Shaping a nanobody against a superinfection exclusion protein

The target is a superinfection exclusion protein, or possibly one domain of it.

Target sequence: MKLRVWHIPQVPGKPFYISVNDIREAKKVMDILAAYDLFQLENNIKPDFCNTSGVQQWDEQRNEWYDWDIETEDDYFNNVDEYLENDEEIQKFSEELFSQLKGAVG

Starting nanobody: QWQLVESGGGLVQAGGSLRLSCTASGFTVGNENVGWYRQTAGNEREWVAFILKDGRTNYADSVKGRFTISRDNAKNTVYLQMNSLKPEDTAVYYCATYDLALDRILSWGQGTPVTVSS

Predicted starting complex, target first:
């Protein structure tokens, strides 16, 4: 299964794409990019940002990217944060990453 | 069937105001990223303003402080409030839904013409 993160630092604009191996890696990459946008603002590297991001997966049959989702035996998810909300390692990674920033909320 | 319909265009004096409406049918406007664009004869469409699904907004530099984009989910409508209009704002105004991940327009409205006279 092929996954990629897409990230736009300033909407509207061209997405920046990063291939990832799984949804956990996708979440880390998305958080790094968001944190770096805020870091740049806080350190006067850029004057503002209006960012957004998400995850896509490759449809082998249609040869096209579509928005990530996952169906488990009991549940369906199309939101990465909801899917990983009980993942303690991911939550700790995100908390530590954002803790260095003024705009972070703990 | 998804449709976007613009309205509210017309002739207005420089310094005046207009409010454009973009009403969606066949889908919920609050579930989409919606932008306003404008086009003058012989030119490509120019982005004007954008409202994201989460309600955040952004504007082209040429309209910042004069134009405001907003959304009324109850009426399934996106608005563009245009104040302090200038002759260079004369254009046909379009709303569109946009797929951010693929960087492409999903659908356009028909357009509403705006003429700003001096």
């Amino acid at each position: 299964m092929k996954l990629r993160v897409w990230h736009i630092p300033q909407v509207p604009g061209k997405p920046f794409y990063i291939s990832v191996n799984d949804i956990r890696e996708a979440k880390k990459v998305m958080d790094i990019l968001a944190a770096y946008d805020l870091f740049q603002l806080e350190n006067n590297i850029k004057p503002d940002f209006c960012n957004t991001s998400g995850v896509q997966q490759w449809d082998e049959q249609r040869n096209e990217w579509y928005d990530w989702d996952i169906e488990t035996e009991d549940d369906y998810f199309n939101n990465v944060d909801e899917y990983l909300e009980n993942d303690e390692e991911i939550q700790k990674f995100s908390e530590e990453l954002f803790s260095q920033l003024k705009g972070a909320v703990g | 069937q998804w449709q976007l319909v613009e309205s509210g265009g017309g002739l207005v004096q420089a310094g005046g105001s207009l409010r454009l409406s973009c009403t969606a049918s066949g889908f919920t406007v609050g579930n989409e990223n919606v932008g306003w664009y404008r086009q003058t004869a012989g030119n490509e469409r120019e982005w004007v303003a954008f409202i994201l699904k989460d309600g955040r907004t952004n504007y082209a530099d040429s309209v910042k402080g004069r134009f405001t984009i907003s959304r009324d989910n109850a009426k399934n409508t996106v608005y563009l409030q245009m104040n302090s209009l200038k002759p260079e704002d004369t254009a046909v105004y379009y709303c569109a839904t946009y797929d951010l991940a693929l960087d492409r327009i999903l659908s356009w409205g028909q357009g509403t013409p705006v003429t700003v006279s001096s």

The target site combines strand residues, including Trp6, Ile8, Tyr17 and Gln56, with loops carrying Gln10 through Pro15 and Asp48, Cys50 and Asn51. The nanobody meets it mainly through two binding loops, CDR2 and CDR3. Numbering runs sequentially along each chain and follows no antibody scheme.

Structures and outcomes are computed rather than measured, with each binding verdict predicted from a modeled interface score. Each step makes one replacement in the current lead, the best nanobody so far.

Q: What does p.Leu100Arg do in CDR3?

A: It is expected to hurt greatly. Leucine rests against the target's Trp6 and Ile8, whereas with arginine the nanobody cannot be placed reliably. A charged group probably suits this nonpolar patch poorly, and leucine stays.

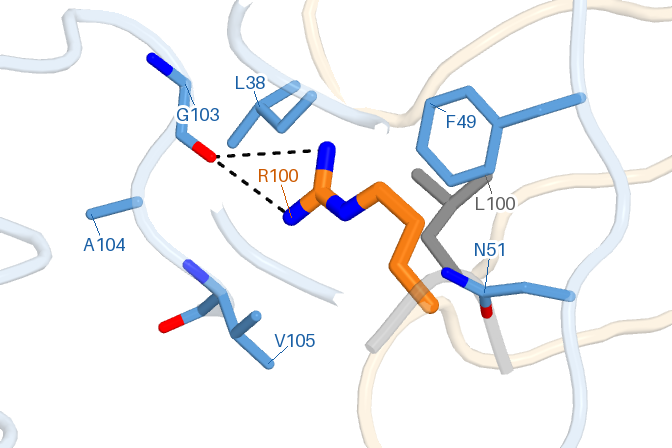
Close-up of p.Leu100Arg, the old binder laid onto the new pose, with the old side chain gray, the new one orange and target residues, including Leu38, Phe49 and Asn51, blue. These views use one predicted model apiece and draw its polar contacts as dashes; the text counts only contacts that most of the models share.

Q: How does p.Arg56Asn fare in CDR2?

A: This variant is predicted to bind more weakly and is dropped. Arginine hydrogen-bonds to the backbone of target Asn51, while asparagine finds no lasting contact, perhaps because it is too short.

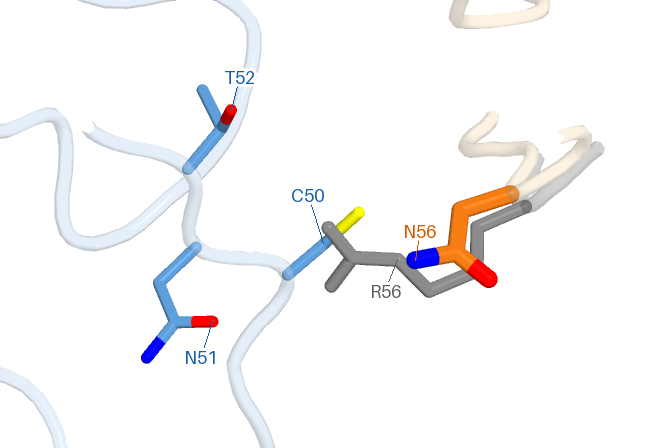
The p.Arg56Asn replacement with target Cys50, Asn51 and Thr52.

Q: What about p.Asn58Phe, also in CDR2?

A: It is inferior by the score and is not kept. A hydrogen bond to the backbone of target Val11 gives way to ring packing against Val11 and Cys50. Elsewhere, nanobody Lys53 gains a salt bridge to target Asp67, while nanobody Leu52 leaves Val11. The bulky ring may shift the fit while offering no polar bond in return.

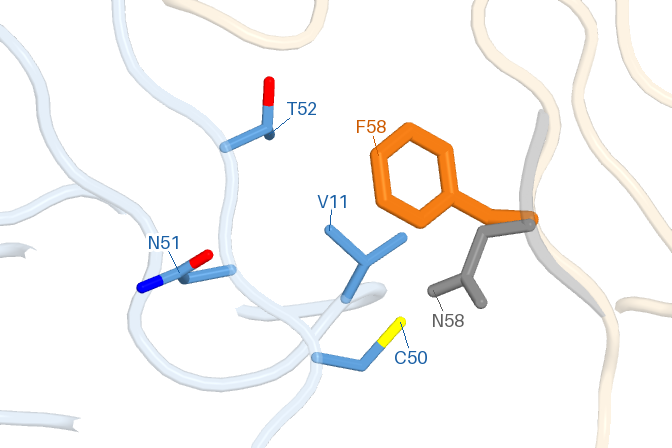
The p.Asn58Phe replacement, old binder overlaid on the new pose, with target Val11, Cys50, Asn51 and Thr52.

Q: What follows from p.Ala101Asn in CDR3?

A: Predicted binding is far weaker, so alanine remains. It nestles against target Trp6 and Gln56, and its backbone hydrogen-bonds to target Tyr17. Asparagine yields no trustworthy arrangement of the complex, suggesting little room for a larger group.

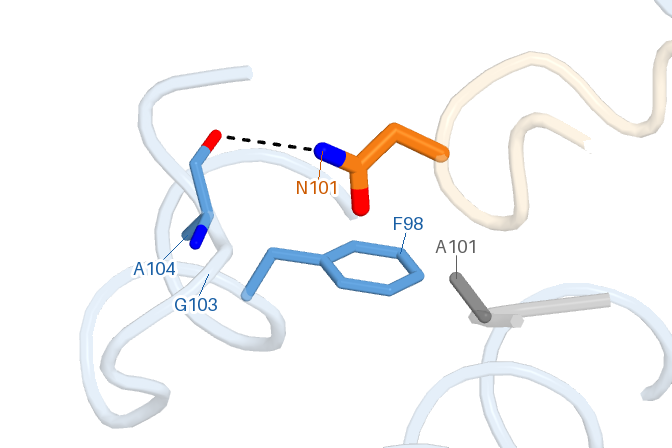
The p.Ala101Asn replacement, old binder overlaid on the new pose, with target Phe98, Gly103 and Ala104.

Q: How does p.Asn58Thr in CDR2 compare?

A: It is expected to help, and joins the current lead. In place of asparagine's bond to the target Val11 backbone, threonine hydrogen-bonds to target Gln10 and sits against Val11 and Cys50. With both a hydroxyl and a methyl group, this compact side chain seems to match a partly polar, partly nonpolar spot.

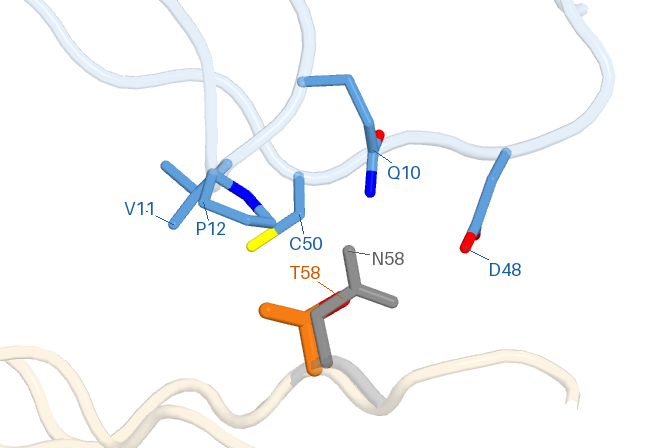
The p.Asn58Thr replacement with target Gln10, Val11, Pro12, Asp48 and Cys50.

Q: What is the effect of p.Arg56Gly in CDR2?

A: By the score it is far inferior, and arginine stays. Having no side chain, glycine gives up the bond to the target Asn51 backbone and holds no other contact. It may also loosen the loop.

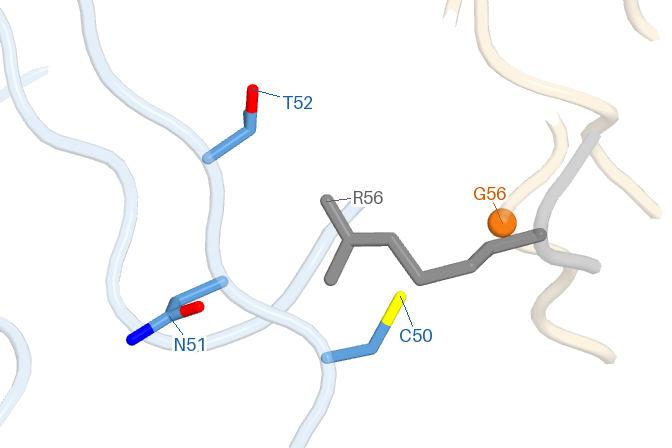
The p.Arg56Gly replacement with target Cys50, Asn51 and Thr52.

Q: What happens with p.Leu102Asn in CDR3?

A: The nanobody is predicted to bind more tightly, and the replacement is carried forward alongside Thr58. Leucine only grazes target Arg4, Tyr17 and Gln56, whereas asparagine's amide hydrogen-bonds to Gln56. That bond may contribute, though how the side chain fits the loop could matter as much.

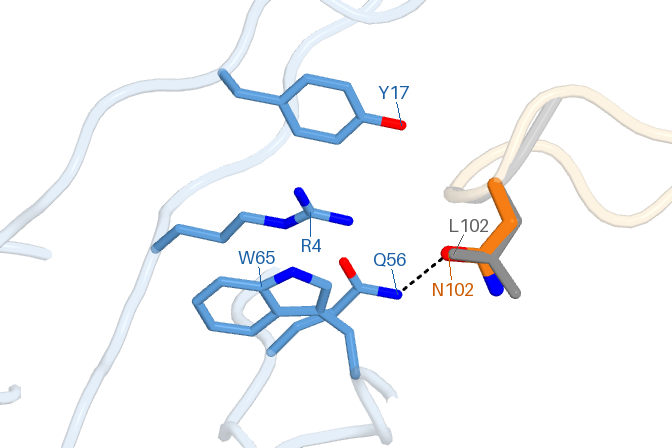
The p.Leu102Asn replacement with target Arg4, Tyr17, Gln56 and Trp65.

Q: And p.Ala101Leu, one position earlier?

A: This step is expected to hurt badly and is discarded. Leucine keeps the contact with target Trp6 and reaches Pro15, but the backbone bond to Tyr17 disappears. Nanobody Phe50, Leu100 and Asn102 also lose target Val11, Trp6 and Gln56, respectively. New contacts from nanobody Thr58, Tyr98 and Leu100 to target Val11 or Pro12 do not compensate. The extra bulk probably pushes the interface out of register.

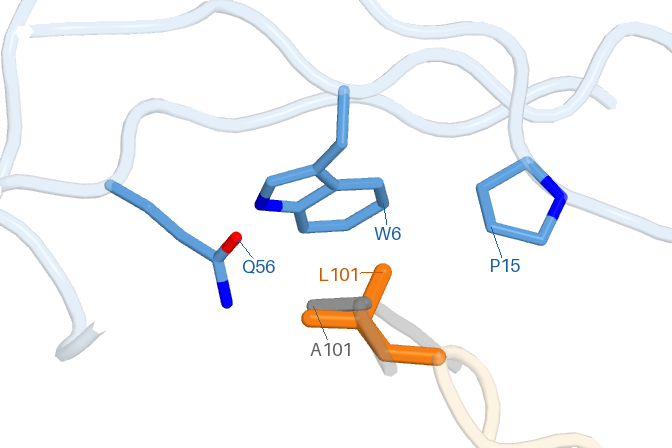
The p.Ala101Leu replacement with target Trp6, Pro15 and Gln56.

Q: Where does p.Asn102Thr in CDR3 leave the design?

A: It comes out far inferior by the score, so asparagine is retained. The bond to target Gln56 goes, and threonine merely brushes target Pro15 and Tyr17, although nanobody Leu100 gains target Val11 and Thr52. Branching next to the backbone may disturb the loop, but the contacts alone do not explain so large a drop.

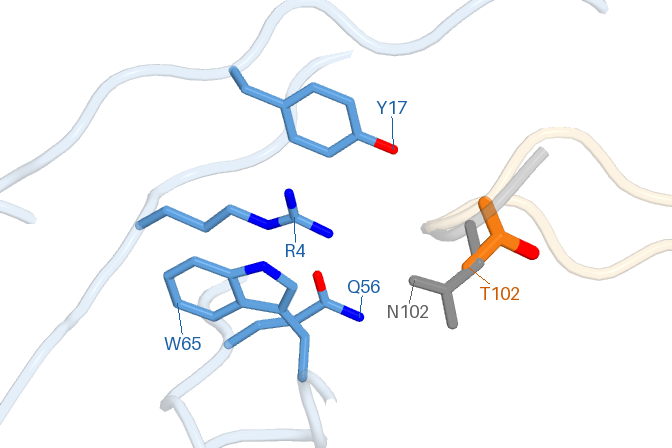
The p.Asn102Thr replacement with target Arg4, Tyr17, Gln56 and Trp65.

Q: What does p.Asp103Asn do in CDR3?

A: Predicted binding is essentially unchanged, and the current lead keeps aspartate. These similarly shaped side chains both lie against target Pro15, so the negative charge appears unimportant there.

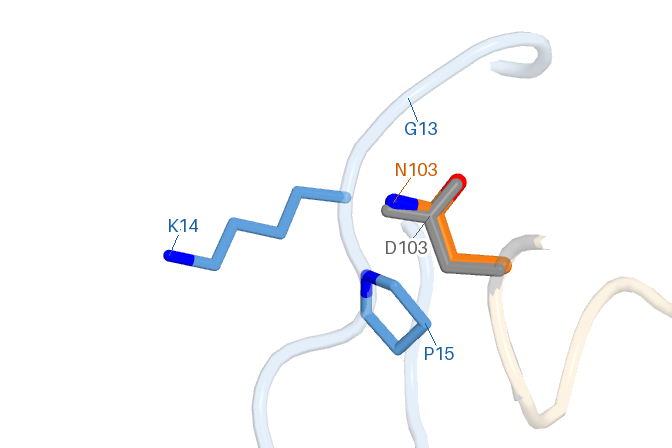
The p.Asp103Asn replacement with target Gly13, Lys14 and Pro15.

Q: How does p.Arg56Ile fare in CDR2?

A: Much weaker binding is predicted, and it is set aside. Isoleucine's side chain cannot hydrogen-bond to the target Asn51 backbone and only skims Cys50. Nanobody Thr58 also loses its bond to target Gln10, suggesting that the disturbance spreads along CDR2.

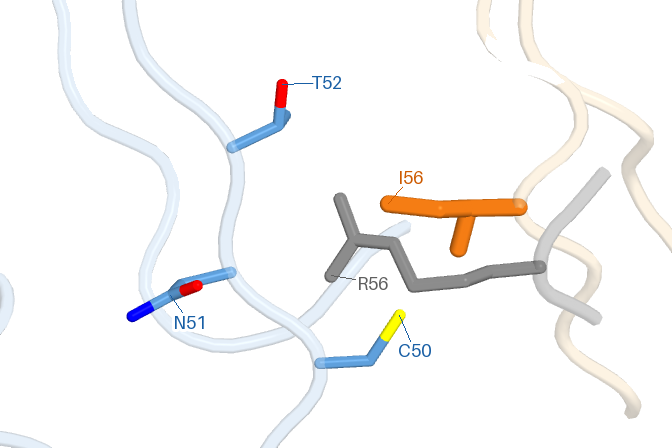
The p.Arg56Ile replacement with target Cys50, Asn51 and Thr52.

Q: What about p.Arg56Glu at the same position?

A: It is expected to hurt severely, leaving arginine in place. Glutamate leans on target Cys50, but the Asn51 backbone bond is lost, as is the bond from nanobody Thr58 to target Gln10. Arginine donates hydrogen bonds while a carboxylate accepts them, which may be why glutamate cannot stand in.

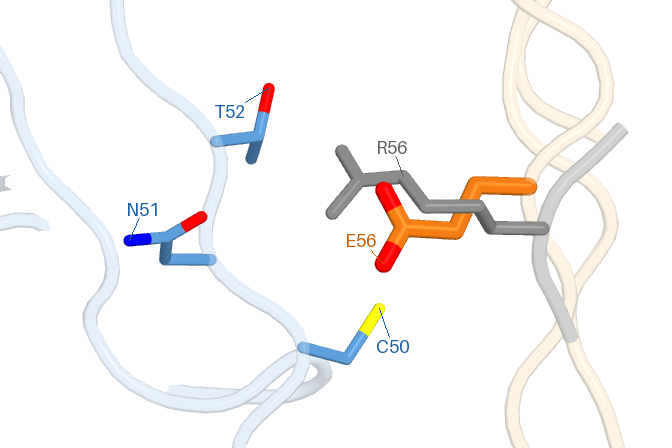
The p.Arg56Glu replacement with target Cys50, Asn51 and Thr52.

Q: What comes of p.Asn102Met in CDR3?

A: The two designs are about level by the score, and asparagine stays. Methionine gives up the hydrogen bond to target Gln56 and lightly touches target Arg4, Tyr17, Gln56 and Trp65. The bond thus seems dispensable, perhaps because a flexible, unbranched chain can make up for it by fitting this surface.

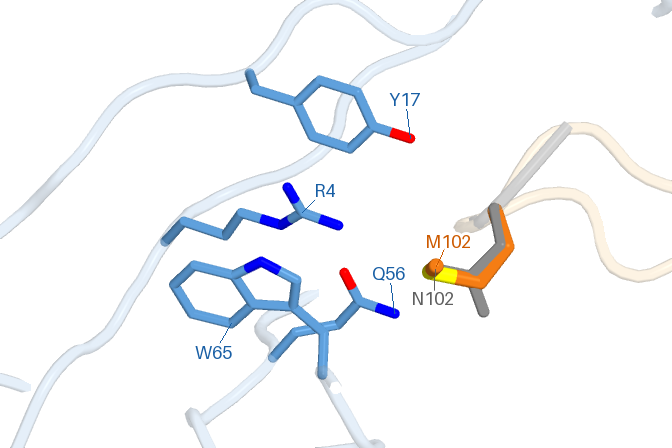
The p.Asn102Met replacement with target Arg4, Tyr17, Gln56 and Trp65.

Q: How does p.Tyr98Lys in CDR3 compare?

A: It is superior by the score and enters the current lead. Tyrosine has no consistent partner on the target, whereas lysine hydrogen-bonds to the backbone of target Pro12. Its long, flexible chain probably delivers an amino group to that carbonyl. Nanobody Leu100 also trades target Trp6 for Val11 and Pro12, which may contribute.

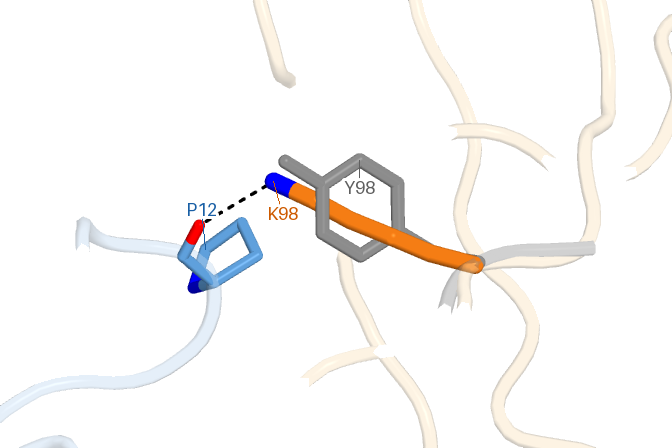
The p.Tyr98Lys replacement with target Pro12.

Q: What is the effect of p.Leu100Ser in CDR3?

A: The variant is predicted to bind far more weakly and is dropped. Leucine now covers target Ile8, Val11 and Pro12, and with serine the nanobody's placement becomes uncertain. A small polar group presumably cannot supply that nonpolar packing.

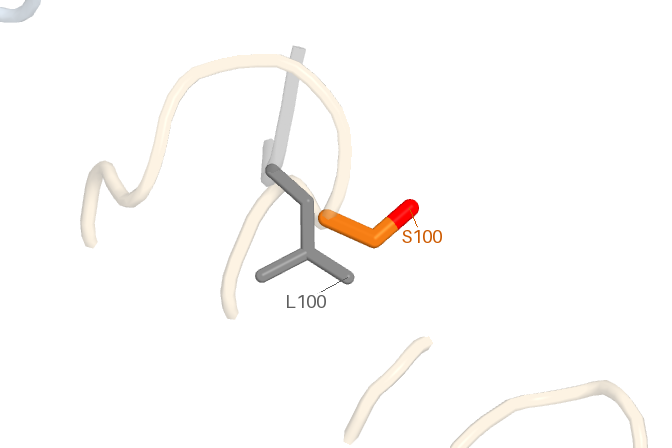
The p.Leu100Ser replacement, old binder overlaid on the new pose, with no target residue near enough to draw.

Q: What happens with p.Ala101Trp in CDR3?

A: It is expected to hurt greatly, so alanine is kept. Alanine fits against target Trp6 with its backbone bonded to Tyr17, while tryptophan gives no dependable model of the complex. As with asparagine and leucine, crowding is the likely cause.

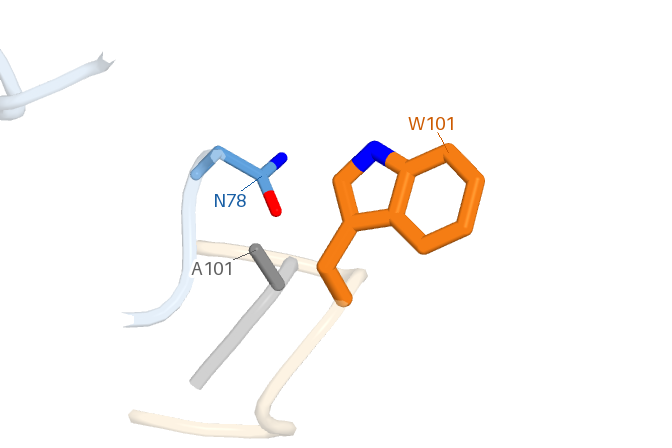
The p.Ala101Trp replacement, old binder overlaid on the new pose, with target Asn78.

The best design overall is p.Asn58Thr/p.Tyr98Lys/p.Leu102Asn, predicted to bind far more tightly than the start. Its interface is modeled with confidence.

Final nanobody: QWQLVESGGGLVQAGGSLRLSCTASGFTVGNENVGWYRQTAGNEREWVAFILKDGRTTYADSVKGRFTISRDNAKNTVYLQMNSLKPEDTAVYYCATKDLANDRILSWGQGTPVTVSS

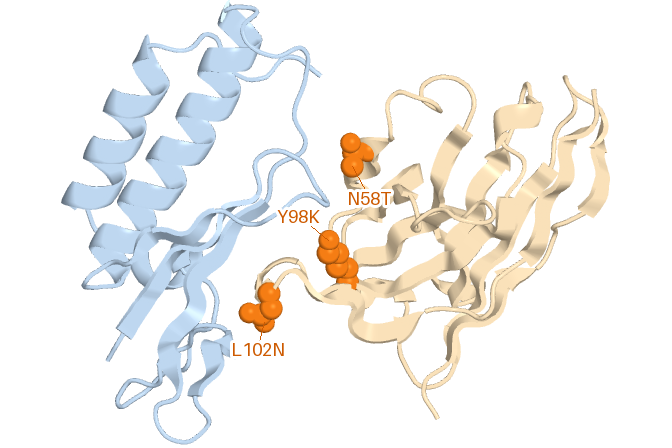
The whole final complex, target pale blue and nanobody pale orange, with side chains that differ from the start as orange spheres.

The predictions favor a binder that surrounds target Val11 and Pro12 with nonpolar side chains and adds hydrogen bonds nearby. Nanobody Trp47, Phe50 and Leu52 provide part of that cover, and framework Lys64 forms a salt bridge with target Asp48, though no step tests these four.

In CDR2, the predictions favor arginine at 56, a long donor reaching the target Asn51 backbone, and threonine at 58, small enough to fit while both bonding and packing. In CDR3, they favor lysine at 98 for the target Pro12 backbone, nonpolar leucine at 100 and tiny alanine at 101. Position 102 takes asparagine or methionine about equally, and 103 takes aspartate or asparagine.

The choices to avoid, on these predictions, are shorter or acidic residues at 56, a bulky ring at 58, charged or small polar residues at 100, side chains larger than alanine at 101, and leucine or especially threonine at 102.